Tuning a minibinder against a thiamine pyrophosphate enzyme domain

The binder covers a surface of loops and helices, where leucines and aromatic rings lie among a few positively charged side chains. This surface belongs to the target, a thiamine pyrophosphate enzyme central domain-containing protein from Pseudomonadota.

Target sequence: MLPTDADLGRAAEVLNAGERIAILVGAGALAATDEVMEVAELLGAGVAKALLGKAALPDELPYVTGAIGLLGTKPSWNMMMDCDTLLMVGSRFPYSEFLPKEGQARAVQIDLDPKMLSIRYPMEVNLVGDSAVTLRALLPLLQRKTERAWRATIEKNVATWWQLLEERAMMDADPINPQRMFWELSSRLPERCILLPGPVSASNSSTRTRSATRCS

The binder has 68 residues in three helices and starts as: SLEMALYVLLDMLYFMSMFDKEFKELYNEFAQKLMELQDSDDYTDEGMQKLFDEYQPRVMALAERKSQ

Co-folded model of the target and the binder:
């Protein structure tokens, strides 16, 4: 499935006008790795991954910021909060709070399911189509960005973040303990009491308190 | 919600997969199953509960082993 030439033209206008371009890839981009890499290179963009999009690009790429989400990386957060243009590729990531602020970015979305378009962010252009096919059709319409300061900032942030993680792991292994991390994340899961349907959003310090209150 | 619970598991697995090969393998398996479920007629409370019940204990067991 391929969007119309008119829609592709409008998407290219948005992307070509952008100066600080962020790409977010999800499950729908898993078969479009080469195309995402080519687009990111032309646009001087950084690439964040929605949680099901981990395999879309190698983590080793210097402009791949990692995950957005509750345990998302600082570079991903910084990129989303500072970009002026968003290209969302096959992502159905449910947490809009990790996307650019309303009014911050001009946005283009690619998804096979038209019902998923514009749900998470006010998209200027929606492209109904397969991610690989659509990106391949878009490529000849994109102009290579000669200014690379944005890409350099993203790459510096990614490198700094990995360095900080390495230093923290060498100083004290306690913060990266997987069992401890899972218990802390468990405070954000639905409670396991027989009748505790309440959310765990802001209450990360005492799962016990919520359990006692909700069972009635 | 069950969907939120699945995504919290996914969030943890993604994060730990950056540092540990066994967590990476478990992430890949879970993510594939979740995508298959989302593309099926079984993306319901019952289907999500079955997926959660299969993977949550495996995630806990792996986390416990890695904490030793």
């Amino acid at each position: 499935m391929l969007p119309t030439d008119a829609d592709l033209g409008r998407a290219a206008e948005v992307l070509n006008a952008g100066e600080r371009i962020a790409i977010l890839v999800g499950a729908g981009a898993l078969a479009a790795t080469d195309e995402v890499m080519e687009v990111a290179e032309l646009l001087g963009a950084g690439v964040a991954k929605a949680l099901l999009g981990k395999a879309a690009l190698p983590d080793e790429l210097p402009y791949v910021t990692g995950a957005i989400g509750l345990l998302g990386t600082k570079p991903s957060w910084n990129m989303m909060m500072d970009c002026d243009t968003l290209l969302m590729v096959g992502s159905r990531f449910p947490y809009s709070e990790f996307l650019p602020k309303e009014g911050q970015a001009r946005a283009v979305q690619i998804d096979l399911d038209p019902k998923m378009l514009s749900i998470r962010y006010p998209m200027e252009v929606n492209l109904v189509g397969d991610s690989a096919v659509t990106l391949r059709a878009l490529l000849p319409l994109l102009q290579r960005k000669t200014e690379r300061a944005w890409r350099a900032t993203i790459e510096k942030n990614v490198a700094t973040w990995w360095q900080l993680l390495e230093e923290r792991a060498m100083m004290d292994a306690d913060p990266i303990n997987p069992q401890r991390m899972f218990w802390e994340l468990s405070s954000r899961l639905p409670e396991r009491c027989i009748l505790l349907p309440g959310p765990v959003s802001a209450s990360n310090s005492s799962t016990r308190t919520r359990s006692a209150t909700r069972c009635s | 919600s069950l969907e939120m619970a699945l995504y919290v598991l996914l969030d943890m697995l993604y994060f730990m997969s950056m540092f540990d090969k066994e967590f990476k393998e478990l992430y890949n398996e879970f993510a594939q199953k979740l995508m298959e479920l989302q593309d099926s007629d079984d993306y319901t409370d019952e289907g999500m509960q079955k997926l959660f019940d299969e993977y949550q204990p495996r995630v806990m067991a792996l986390a416990e082993r890695k904490s030793q």

All structures here are computed, and outcomes come from rating their interfaces, not from measurement. Each variant makes one edit to the baseline, the best binder so far.

What happens when A5S adds a hydroxyl to the binder's first helix?

Prediction: The variant ranks worse, and A5 stays. The alanine only grazes target L189 and P190, and with serine the binder cannot be placed reliably. A polar group may be unwelcome beside these nonpolar residues, though no dependable structure shows this.

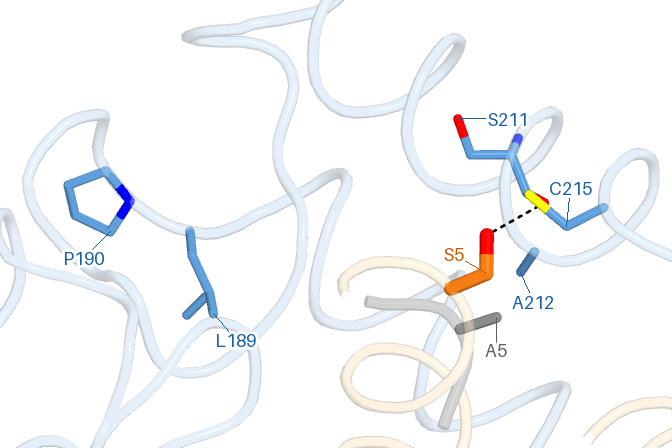
A5S near target L189 and P190, with the old side chain gray, the new one orange and target residues blue. These views use one predicted model apiece and draw its polar contacts as dashes; the discussion ignores those that don't recur across predictions.

How does M60W, a larger side chain in the third helix, fare?

Prediction: Modelled affinity increases, and M60W enters the baseline. Methionine rests against target F182 and W183; tryptophan keeps both and also reaches Q179, P197 and G198. Elsewhere, binder M12 gains target P178 and M181, and binder M16 gains target I176. The broad ring probably covers this patch more fully.

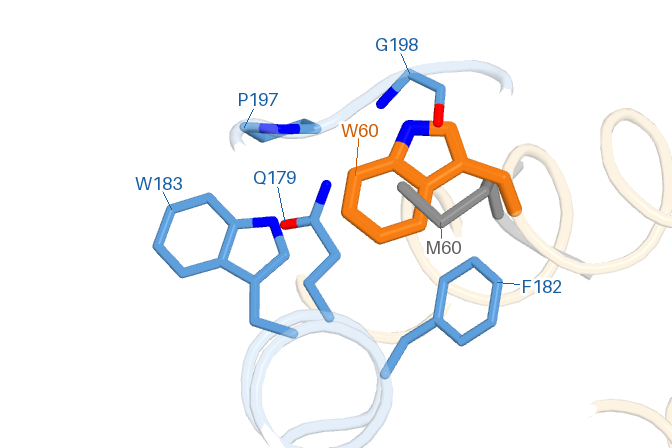
M60W with target Q179, F182, W183, P197 and G198.

What about Y27E, which puts an acid in the second helix?

Prediction: It ranks far worse, so Y27 is kept. The tyrosine hydrogen-bonds to the backbone of target L51 and lies against target K54, while the variant has no trustworthy placement. Glutamate might seem a good partner for lysine, but it probably replaces neither the ring's surface nor the hydroxyl's bond.

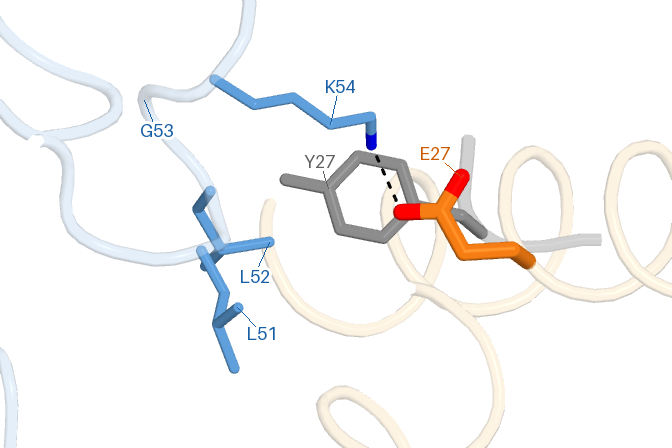
Y27E beside the target loop from L51 to K54.

What follows from W60Y, an exchange of aromatic rings in the third helix?

Prediction: The variant underperforms in silico, and W60 remains. Tyrosine still meets target F182 and W183 but gives up Q179, P197 and G198. The binder shifts, separating its L9 from target F182, its M12 from target M181 and its Y14 from target K49. Ring size appears to matter here.

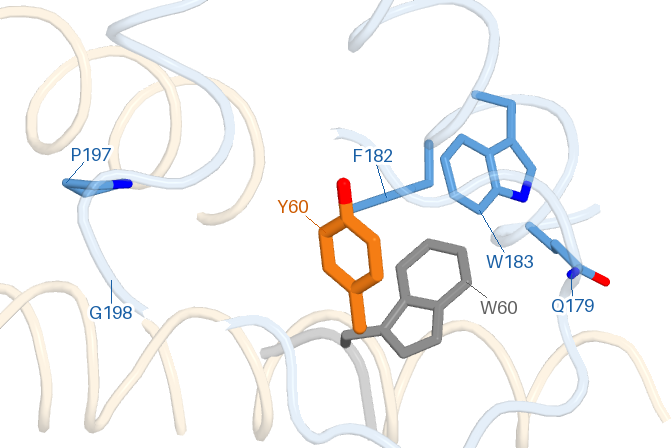
W60Y with target Q179, F182, W183, P197 and G198.

How does Q56H, one turn earlier on that helix, compare?

Prediction: Computed affinity decreases sharply, leaving the baseline as it is. Binder Q56 leans on target F182, whereas histidine yields no reliable arrangement of the complex. A rigid ring may fit poorly where a flexible amide sits, but that is conjecture.

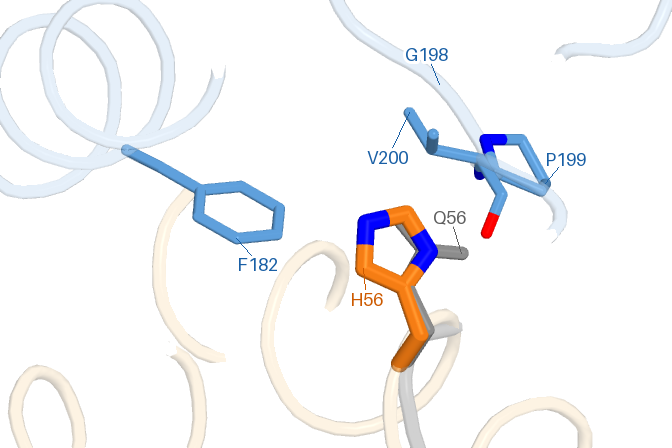
Q56H laid onto the baseline's pose, near target F182, G198, P199 and V200.

What does Y14M do in the first helix?

Prediction: It ranks far below the baseline and is dropped. The tyrosine spans target K49, L51, K54 and A67; with methionine, the binder's position becomes uncertain. A flat ring plausibly supports these loop residues better than a slender, flexible chain.

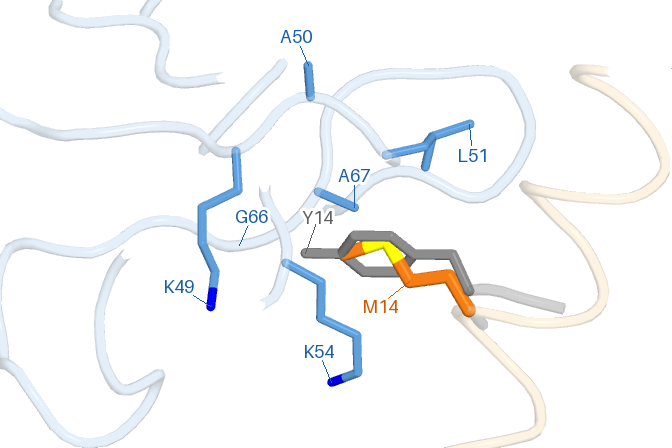
Y14M among target K49, L51, K54 and A67.

Where does Q56V, a short branched side chain in the third helix, rank?

Prediction: Worse than the baseline, which keeps Q56. Valine touches target P197 in place of F182. Binder V8 gains a backbone hydrogen bond to target Y95, but binder M12 and Y14 lose target M181 and K49, respectively. The lost packing may outweigh the new bond.

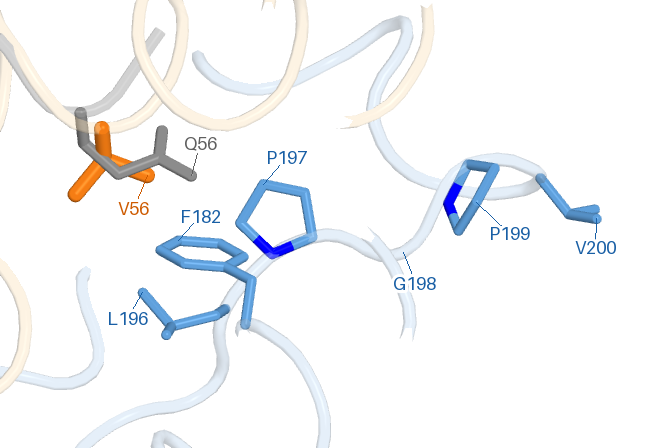
Q56V near target F182 and P197.

What happens when M12F puts a ring midway along the first helix?

Prediction: The variant outperforms the baseline in silico and replaces it. Phenylalanine retains methionine's contacts with target P178, M181 and L185 and adds F182, while binder D11 picks up target G69. The ring likely fills out this hydrophobic face of the target helix.

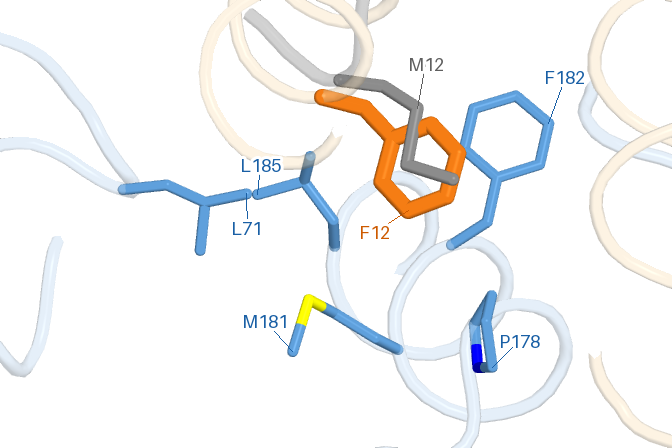
M12F against target P178, M181, F182 and L185.

With F12 and W60 in place, what does Q56L do?

Prediction: Expected affinity decreases, and the edit is left out. In this baseline, Q56 only brushes target F182, L195 and L196. Leucine settles against F182 and L196, but binder M4 loses its backbone hydrogen bond to target Y95. Closer local packing may come at a cost elsewhere.

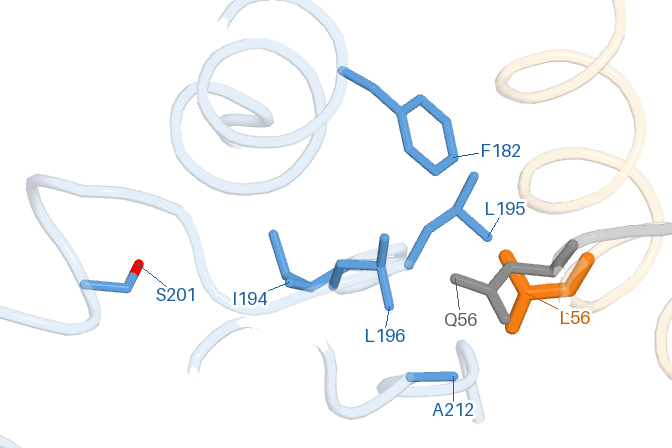
Q56L near target F182, L195 and L196.

How does Y7L, trading aromatic for aliphatic in the first helix, turn out?

Prediction: It underperforms by a wide margin in silico, so Y7 stays. Tyrosine lies against target P94 and Y95. Leucine keeps Y95 but exchanges P94 for target L51 and F93. Aromatic rings stack well on proline, and losing that pairing may explain the drop.

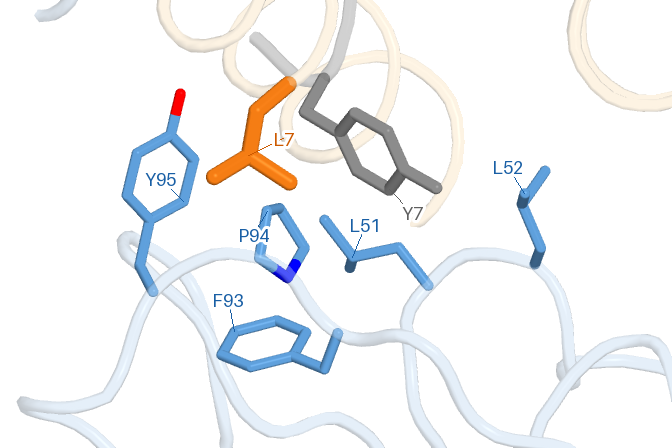
Y7L with target L51, F93, P94 and Y95.

What if D11E lengthens an acid in the first helix by one carbon?

Prediction: The variant ranks worse, and D11 is retained. Both acids touch target L51, G69, L70 and L71 and hydrogen-bond to the backbone of L70 and L71, so local contacts do not explain the result. Farther off, binder M4 gains target P94 but loses its bond to target Y95, and binder F19 loses target L165. The extra length may nudge the helix.

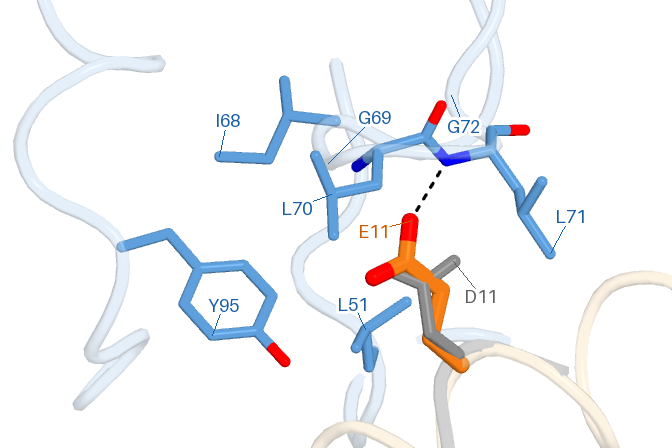
D11E beside target L51, G69, L70 and L71.

What comes of K24D, a charge reversal in the second helix?

Prediction: Computed affinity increases, and K24D joins M12F/M60W in the baseline. The binder's lysine makes only glancing contact with target K54, whereas aspartate forms a salt bridge with it. Turning like charges into opposite ones is the likely benefit.

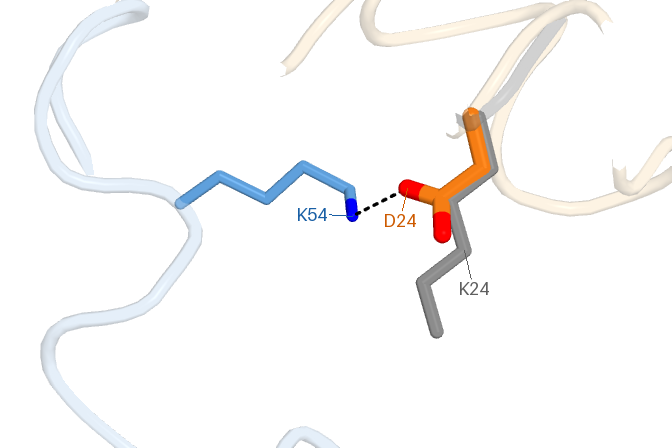
K24D and target K54.

How does L2V, near the start of the first helix, compare?

Prediction: The ranking is about the same, and L2 stays. Leucine touches target C215, while valine finds no lasting partner, which suggests that this contact contributes little.

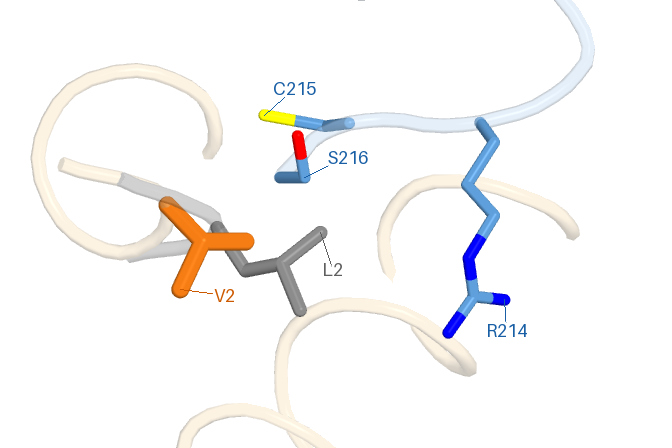
L2V near target R214, C215 and S216.

What does Q56L do now that the baseline carries D24?

Prediction: Modelled affinity is essentially unchanged, and the edit is not adopted. Glutamine skims target F182 and R210. Leucine sits against target F182 and P197, but binder W60 loses target W183, perhaps offsetting the gain. The same edit ranks worse on the previous baseline, so its effect seems to depend on context.

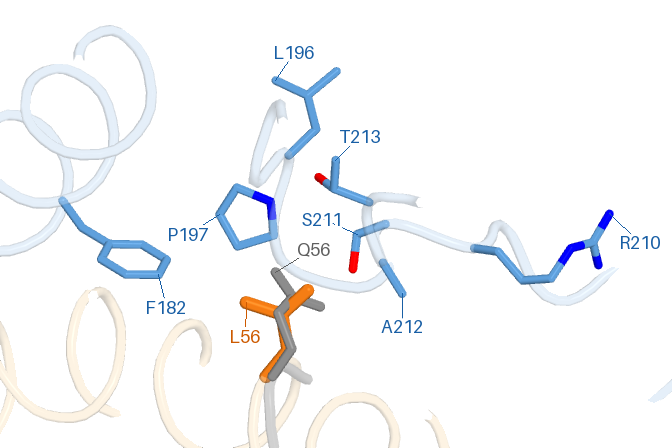
Q56L with target F182, P197 and R210.

What happens when F15Y adds a hydroxyl to a ring in the first helix?

Prediction: The variant ranks about level, so F15 remains. Either ring contacts target L71 and M181, although in the variant binder F23 loses target P178. The shared ring probably does the work.

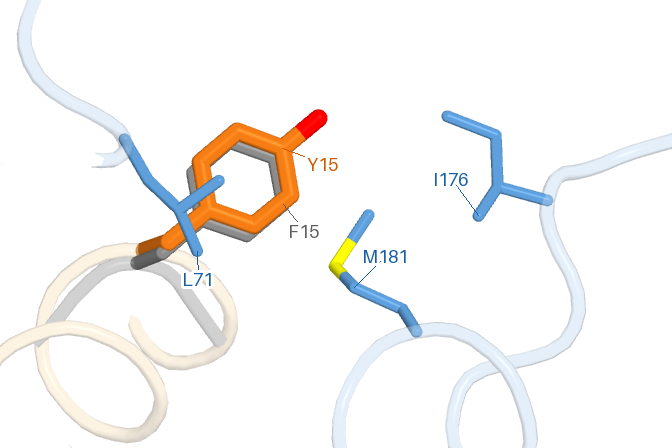
F15Y with target L71, I176 and M181.

And M16F, at the next position?

Prediction: It performs much like the baseline in silico, and M16 is kept. Phenylalanine preserves contacts with target I176 and P178 and adds M181. Meanwhile, binder E3 loses its salt bridge to target R120, and binder F19 parts from target I176. These changes may cancel.

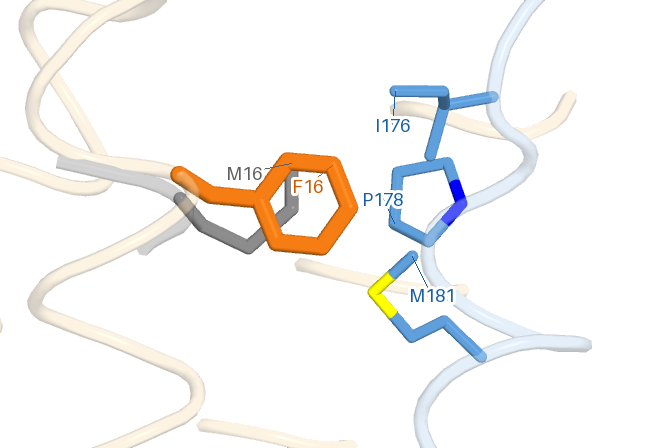
M16F with target I176, P178 and M181.

How does Y14E, an acid in place of a first-helix ring, fare?

Prediction: Expected affinity decreases steeply, and Y14 stays. Glutamate still touches target L51 and K54, but it loses A67 and shows no salt bridge with K54. Together with Y14M, this suggests that the position needs tyrosine's broad ring.

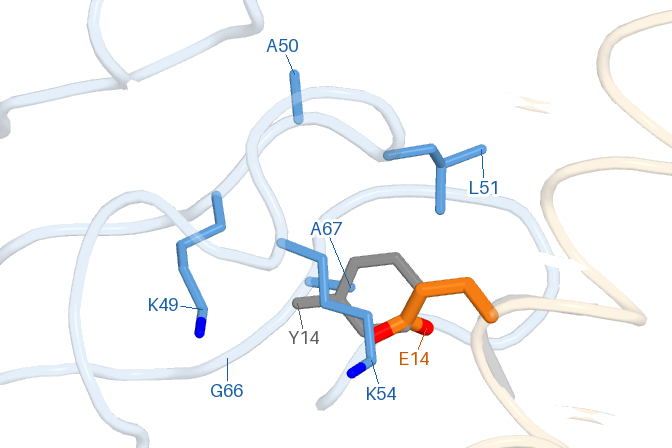
Y14E among target L51, K54 and A67.

The best design overall is M12F/K24D/M60W, which ranks far better than the start and has a confidently predicted interface.

Final sequence: SLEMALYVLLDFLYFMSMFDKEFDELYNEFAQKLMELQDSDDYTDEGMQKLFDEYQPRVWALAERKSQ

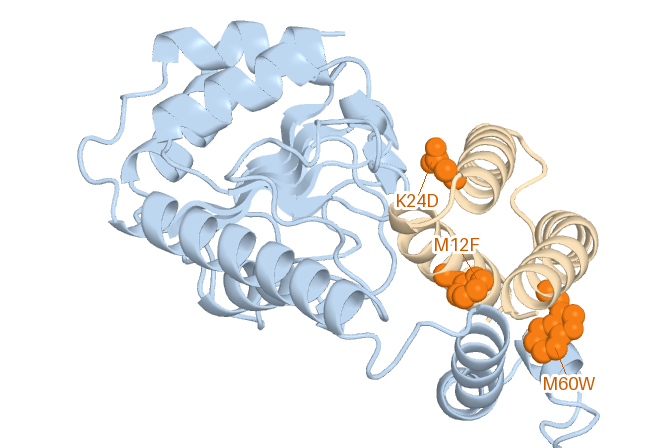
The final complex, with the target pale blue, the binder pale orange and side chains that differ from the start as orange spheres.

Against this target, the predictions favor large aromatics on the helix around target F182: phenylalanine at binder position 12 and tryptophan at 60, where methionine and tyrosine both rank lower. Along the target's loops, they favor binder Y7 on target P94 and Y95, binder Y14 and Y27 around target L51 and K54, and the short acid of binder D11 bonded to the backbone of target L70 and L71. Aspartate at binder position 24 supplies the opposite charge for target K54.

The predictions argue against replacing those three tyrosines, even with an acid close to that lysine, and against lengthening binder D11 or putting serine at position 5. At binder position 56, none of histidine, valine or leucine improves on glutamine, and histidine ranks far worse. Binder positions 2, 15 and 16 appear more forgiving, each accepting a broadly similar side chain with little change in predicted affinity.